# Mutating a nanobody against the endoribonuclease YbeY

YbeY is an endoribonuclease involved in bacterial ribosomal RNA maturation. The target here came from Bacillota, and the binder was a 117-residue nanobody.

Target sequence: MCMSVYIEWLYGDQTSDLNPIIEKAIKSSLAYEGVHEPVELSVTIMSSDEIQEINLDQRGINKPTDVLSFPMVNILIGEQFNQALQHEPKNPETDEVYIGDIVISWDKVIEQSNLYGHSRERELSFLVVHSMLHLMGYDHETEEEETMMIQKQKEILKDMGMER

Starting nanobody: QVQLQESGGGLVQPGGSLRLSCAASGFAVSRRNMRWYRQAPGEEREFVAFILRATGWTNYADSVKGRFTISRDNGKNTLYLQMNSLKPEDTAVYFCVALEPGGRDSWGQGTQVTVSS

Folding the sequences together gives this model.
């Protein structure tokens, strides 16, 4: 299975190597959804002030947020993510489909890990898993959609050994 | 294989302008976060500018804000650094940087910018 994850730390704790945790969360999310096609994506970790600038520019909301997701796969009505991947442009050298980008506030990871009594690793994994579901076409606009996403997130984190 | 080649450096008077180019091969600039760094003689490498792949959002070192602009031309697969109102303290070798999978960076060989009367 070929997967390229471009991880950039603009801000945050650079003394701990958390990239393997991010990669594991991505890999587990793809495996849970049965995605076997080669994919590539980016993850950028930044401050709350920086993500607030992006949130304002992109969504018109001048507030920080914990994560922003930028899906790139066009999923047609009635189509599953795996089907959508078949008609997306591929990297000619790797055959990878560019599926999107994840932007995370490190300040929110710290804040939320403290609030919920979780490790930073668990909170970071949760945000990555949550965003991966968005990149694969899931949303939580309705109560039913939200319930389904929560269940998937719990199962993926369990598969990673990161329950609770 | 990722390769980065900077160009456009040279000698310029204070208050002048230069545009640096970074020709990329082995990847598309639209598929990676890109950065400019600089290094003055005897000093450590210093962050200059960043462009986010997804949105084109940019970030700059305080020392260059309002004077420098990072941009990209996806059709030419080239990253740019437009440098205006140059000062002697901007004298350095400027590097184009691309993030590799697994968190390693690819660096160009650099282009010299010298700001002197």

Residues are numbered sequentially along each chain, without an antibody numbering scheme. All structures and binding effects were predicted by computation, and none was measured.

The site centred on target strands carrying Tyr6, Glu8, Thr44, Phe70 and Asp101, flanked by loop residues Leu10 and Tyr98 and by helical residues from Glu50 to Gln58. The nanobody met it with all three complementarity-determining regions (CDRs). Each variant added one mutation to the reference, meaning the best design so far.

## Arg53Phe

Replacing Arg53 in CDR2 with phenylalanine sharply reduced predicted binding. The arginine had formed a salt bridge with target Asp101 and a hydrogen bond to target Tyr98. The ring touched the same residues but could supply neither interaction, and binder Ala54 lost contact with target Phe70.

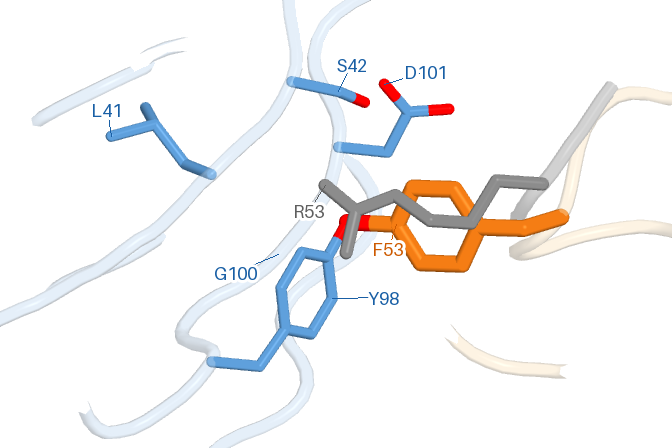
Arg53Phe near target Tyr98 and Asp101, with the old side chain gray, the new one orange and target residues blue. The close-ups each come from a single predicted structure, whose polar contacts are dashed; the text counts only contacts that most of the models share.

## Asn33Leu

With Asn33Leu in CDR1, predicted affinity fell steeply. Leucine rested against target Ser42 and could not reproduce the amide's hydrogen bond to target Thr44. Binder Arg53 also exchanged its bonds to target Tyr98 and Asp101 for a salt bridge with Glu40, suggesting a disturbance that spread into CDR2.

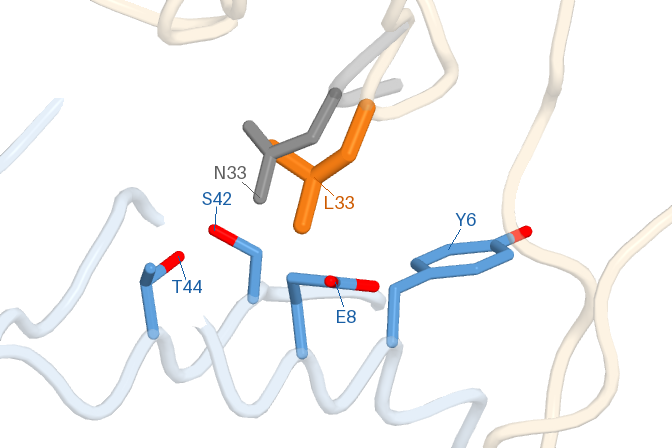
Asn33Leu with target Tyr6, Glu8, Ser42 and Thr44.

## Arg31His

Arg31His in CDR1 left predicted binding essentially unchanged. A salt bridge with target Glu40 gave way to packing against target Tyr98. Either the bridge contributed little or the new contact compensated for it. The starting design remained the reference.

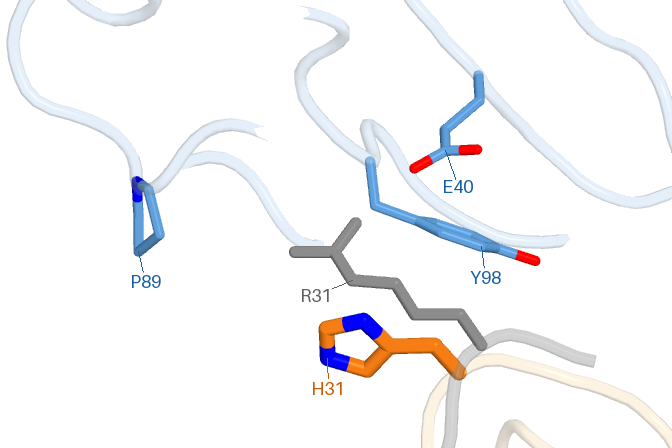
Arg31His with target Glu40, Pro89 and Tyr98.

## Ala54Pro

Proline in place of Ala54 in CDR2 increased predicted affinity, and this variant became the reference. Like alanine, it lay against target Phe70 and Asp101, while binder Arg53 lost its hydrogen bond to target Tyr98. The contacts offered no clear explanation, but proline restricts the backbone and may have steadied the loop.

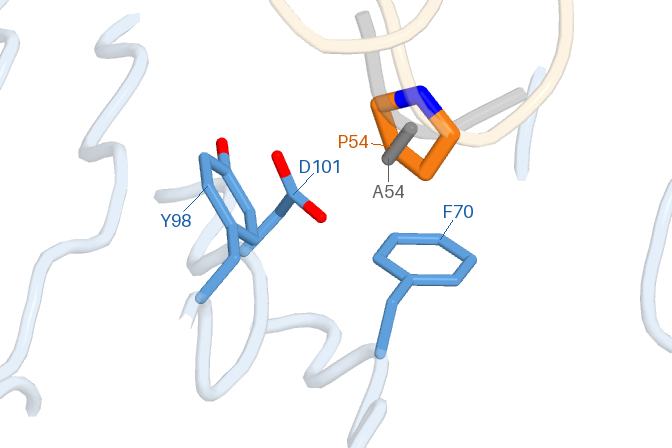
Ala54Pro with target Phe70, Tyr98 and Asp101.

## Leu99Arg

Predicted binding was weaker with Leu99Arg in CDR3. Leucine had covered target Tyr6, Ile7 and Glu8. Arginine formed a salt bridge with Glu8 and a hydrogen bond to the Ile7 backbone, but left Tyr6. The new bonds may not have repaid the cost of confining a long, charged side chain.

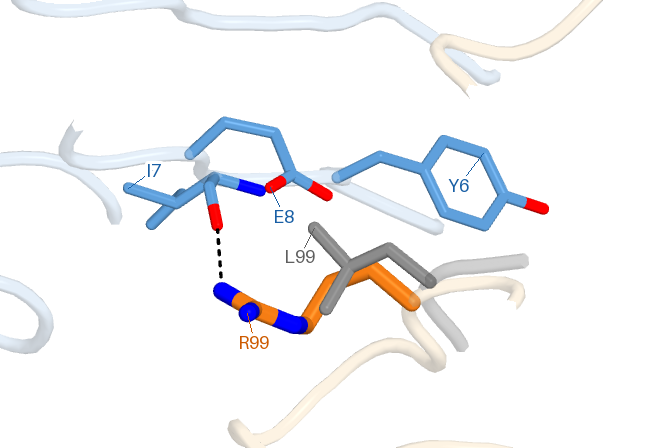
Leu99Arg with target Tyr6, Ile7 and Glu8.

## Leu52Ser

Leu52Ser in CDR2 greatly reduced predicted binding, and the variant could not be placed reliably on the target. Leucine had nestled against target Thr44 and Val103. A small, polar serine would probably leave that space unfilled, although this inference rested on the reference structure alone.

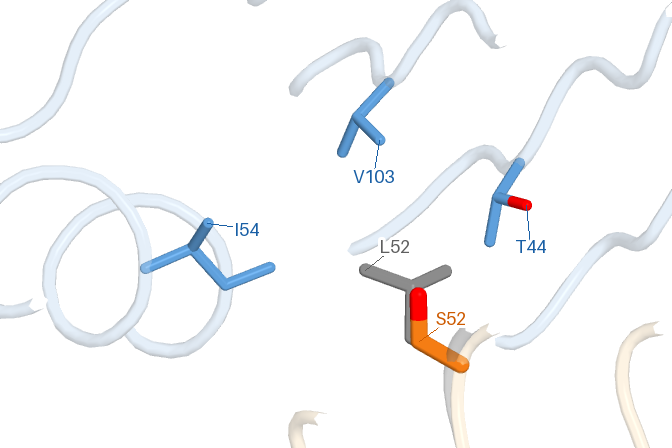
Leu52Ser, laid onto the earlier design's pose, with target Thr44, Ile54 and Val103.

## Leu99Gln

Glutamine at binder position 99 made little difference to predicted affinity, and leucine was retained. Like arginine, it left target Tyr6 and hydrogen-bonded to the backbone of target Ile7, but it also lay against Ile7 and Glu8. A shorter, neutral polar group was apparently easier to accommodate.

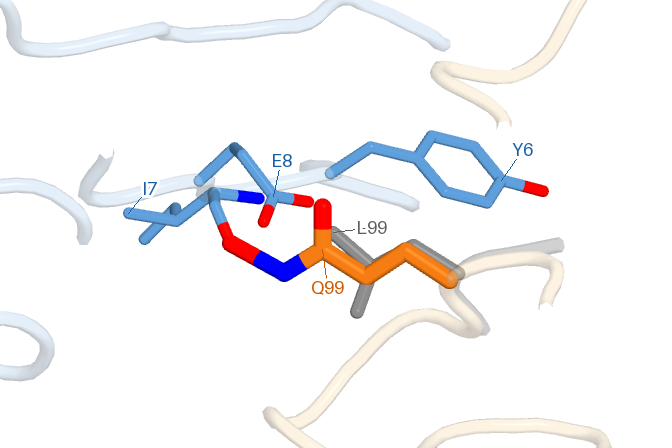
Leu99Gln with target Tyr6, Ile7 and Glu8.

## Phe50Gln

Predicted binding was much weaker after Phe50Gln in CDR2, and the modelled binding arrangement became uncertain. The ring had lain against target Glu8 and Leu10. A flexible amide was probably a poor substitute for that broad nonpolar surface.

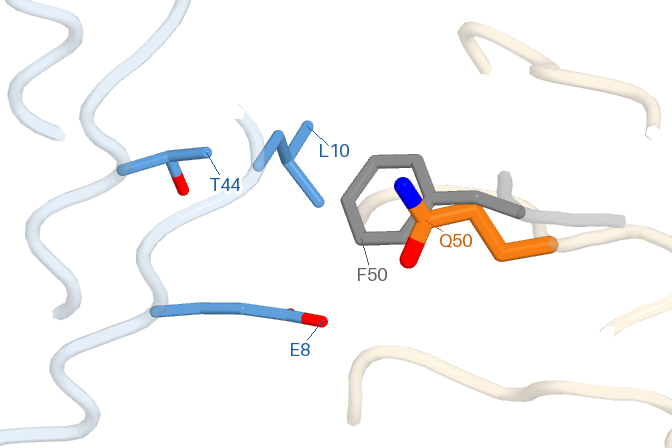
Phe50Gln with target Glu8, Leu10 and Thr44.

## Arg53Lys

The conservative mutation Arg53Lys decreased predicted affinity. Lysine kept the salt bridge with target Asp101 and the packing against it and Tyr98, so the contacts did not explain the decline. Arginine's flat guanidinium group may have fitted between a carboxylate and an aromatic ring better than lysine's compact amine.

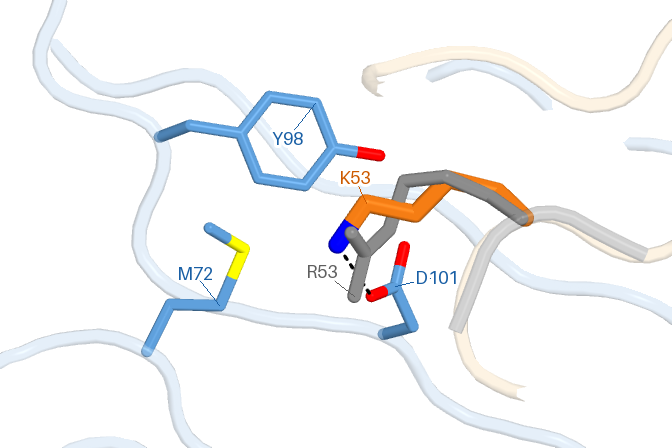
Arg53Lys with target Met72, Tyr98 and Asp101.

## Leu99Val

Shortening Leu99 to valine improved predicted binding, and the mutation joined Pro54 in the reference. Valine touched target Tyr6 and Glu8 but no longer Ile7. Binder Arg32 lost a hydrogen bond to Tyr6, and binder Arg35 and Phe50 stopped packing against Glu8. These losses could not account for the gain; a compact, β-branched side chain may simply have fitted with less strain.

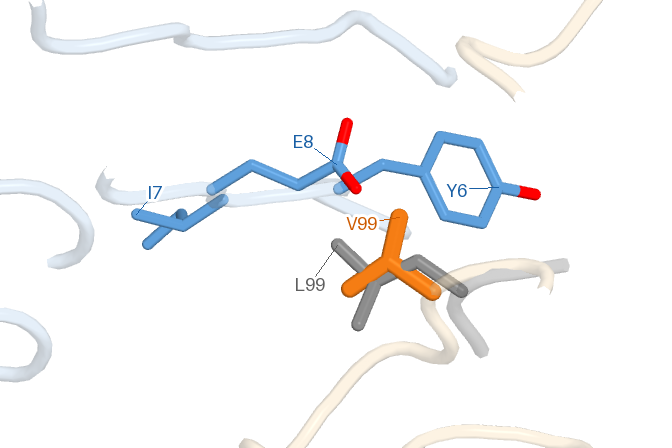
Leu99Val with target Tyr6, Ile7 and Glu8.

## Thr55Leu

Thr55Leu in CDR2 weakened predicted binding. Leucine touched target Gln58 and Phe70 just as threonine had, leaving the cause unclear. The position may have had little room for extra bulk, or may have favored threonine's branching and hydroxyl group.

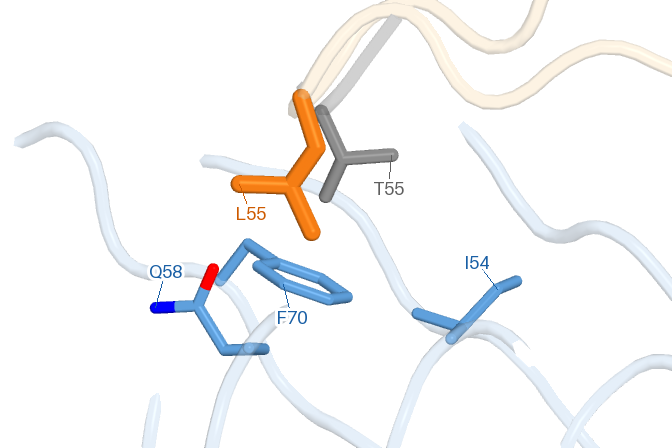
Thr55Leu with target Ile54, Gln58 and Phe70.

## Glu100Gln

Predicted affinity held steady with Glu100Gln in CDR3, and the mutation was not kept. Glutamate and glutamine each only grazed target Tyr6. Removing the charge while preserving the shape thus appeared to matter little at this edge of the interface.

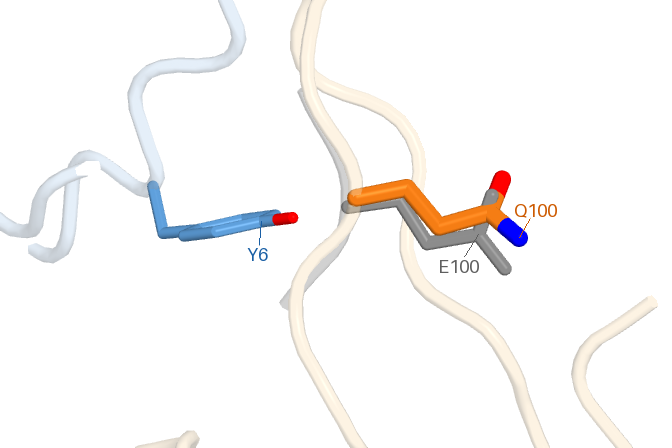
Glu100Gln with target Tyr6.

## Thr55Arg

Arginine at binder position 55 caused a large drop in predicted affinity. It kept contact with target Gln58 but left Phe70. Although binder Arg32 regained its hydrogen bond to target Tyr6, binder Leu52 parted from target Val103 and binder Trp57 from target Met46. Together with Thr55Leu, this suggested that longer side chains fitted poorly here.

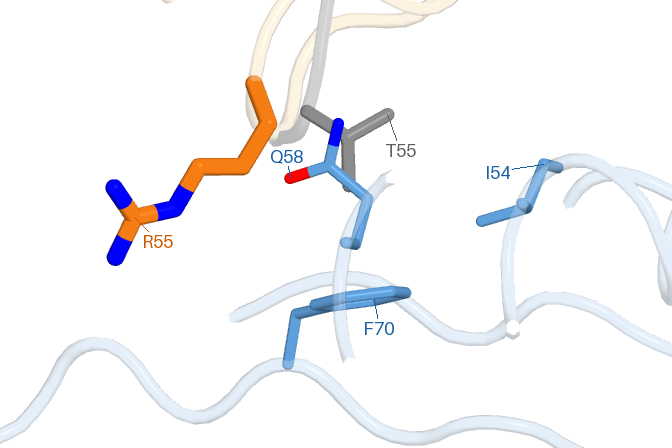
Thr55Arg with target Ile54, Gln58 and Phe70.

## Arg53Gly

Removing the side chain through Arg53Gly made predicted binding far weaker. In this reference, arginine lay against target Met72, Tyr98 and Asp101, forming its salt bridge with Asp101; glycine made no persistent contact. Binder Leu52 and Val99 also lost packing, and gains at binder Arg32 and Arg35 did not compensate. Glycine's flexibility may have loosened the loop as well.

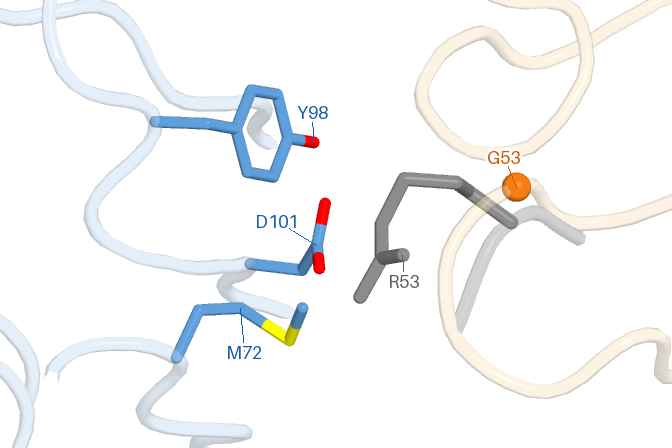
Arg53Gly with target Met72, Tyr98 and Asp101.

## Gly102Arg

Gly102Arg in CDR3 reduced predicted binding. Like glycine, arginine only brushed target Glu23, forming no salt bridge despite the opposite charges. Binder Arg32 regained its hydrogen bond to target Tyr6. The contacts did not explain the loss, though the loop may have needed a backbone shape that glycine adopts more readily.

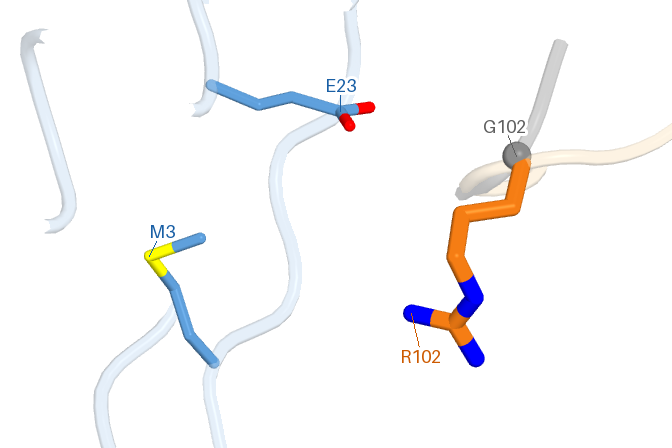
Gly102Arg with target Met3 and Glu23.

## Pro101Ser

Exchanging Pro101 in CDR3 for serine had no appreciable effect on predicted affinity, so proline stayed. Serine preserved the packing against target Ser4 and Tyr6 and added a hydrogen bond to the backbone of target Val5. That bond may have been offset by the loss of proline's rigidity.

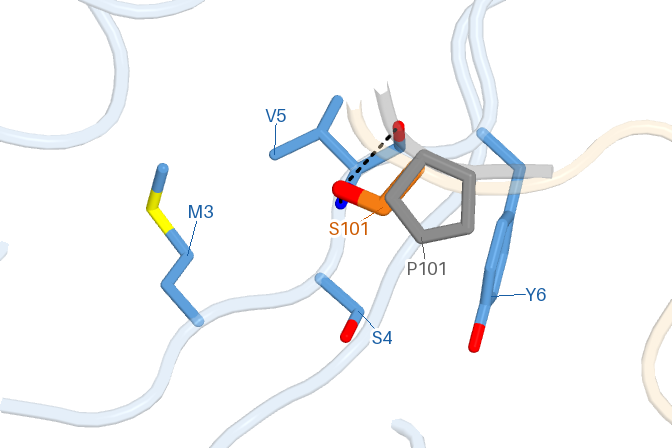
Pro101Ser with target Met3, Ser4, Val5 and Tyr6.

## Arg53Ile

With Arg53Ile, predicted affinity decreased. Isoleucine still touched target Asp101 but lost the salt bridge and the contacts with Met72 and Tyr98. Binder Asn33 lost a hydrogen bond to target Glu8, while binder Arg32 gained one to Tyr6. Neutral isoleucine, like charged lysine, incurred a smaller penalty than phenylalanine or glycine had, so shape probably mattered alongside charge.

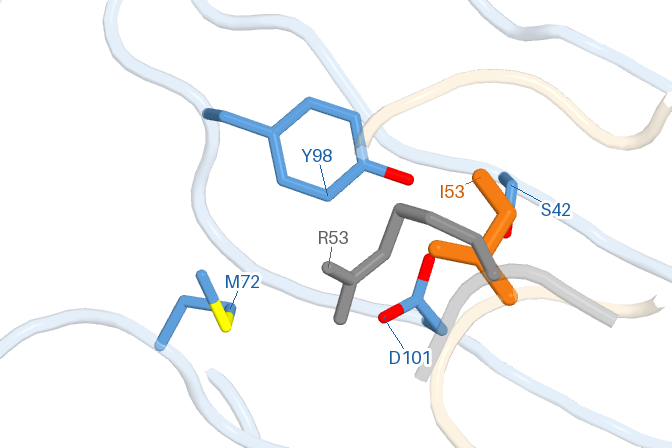
Arg53Ile with target Ser42, Met72, Tyr98 and Asp101.

## Glu100Leu

Predicted binding was stronger with Glu100Leu, which was carried forward. Leucine made only glancing contact with target Val5 and Tyr6, but binder Gly102 recovered a backbone hydrogen bond with Val5 seen in the starting design. Since glutamine had made no difference, charge removal alone was an unlikely cause. Leucine may have helped CDR3 settle along the target strand.

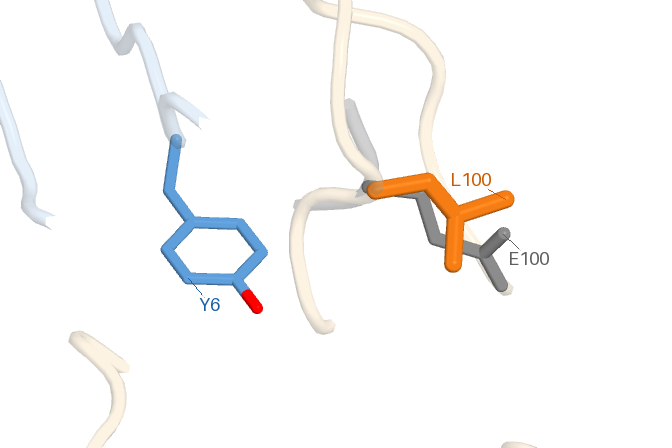
Glu100Leu with target Tyr6.

## The resulting design

The best design combined Ala54Pro, Leu99Val and Glu100Leu. Its predicted binding was far stronger than that of the starting nanobody, and its interface was modelled with confidence.

Final sequence: QVQLQESGGGLVQPGGSLRLSCAASGFAVSRRNMRWYRQAPGEEREFVAFILRPTGWTNYADSVKGRFTISRDNGKNTLYLQMNSLKPEDTAVYFCVAVLPGGRDSWGQGTQVTVSS

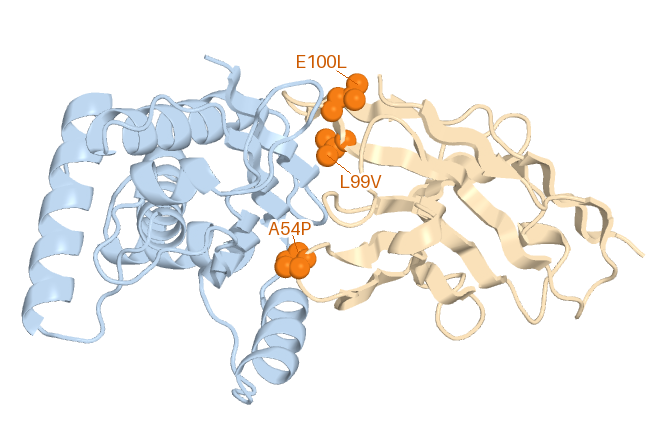
The final complex, with the target pale blue, the binder pale orange and the side chains that differ from the start as orange spheres.

## What YbeY wants from a binder

The predictions favored a closely fitted CDR2. It needed large nonpolar side chains at Phe50, against target Leu10, and Leu52, against target Thr44 and Val103. Arg53, paired with target Asp101 and lying against Met72 and Tyr98, outperformed every replacement tried. Beside target Phe70, compact Pro54 and Thr55 were preferred. Binder Trp57 and Asn59 engaged the target helix around Glu50, but were never varied.

In CDR1, the predictions favored polar Asn33, which hydrogen-bonded to target Glu8 and Thr44. Binder Arg35, also untested, formed a salt bridge with Glu8. In CDR3, they favored a small nonpolar Val99 over target Tyr6 and Glu8, a hydrophobic Leu100, and Gly102 with its backbone bonded to target Val5. Binder positions 31 and 101 tolerated histidine and serine, respectively.

The changes to avoid were polar replacements at binder positions 50 and 52, leucine at 33, loss of Arg53, longer side chains at 55, and arginine at 99 or 102. Although the site carried several acidic residues, every newly introduced arginine weakened predicted binding, even when it formed a salt bridge.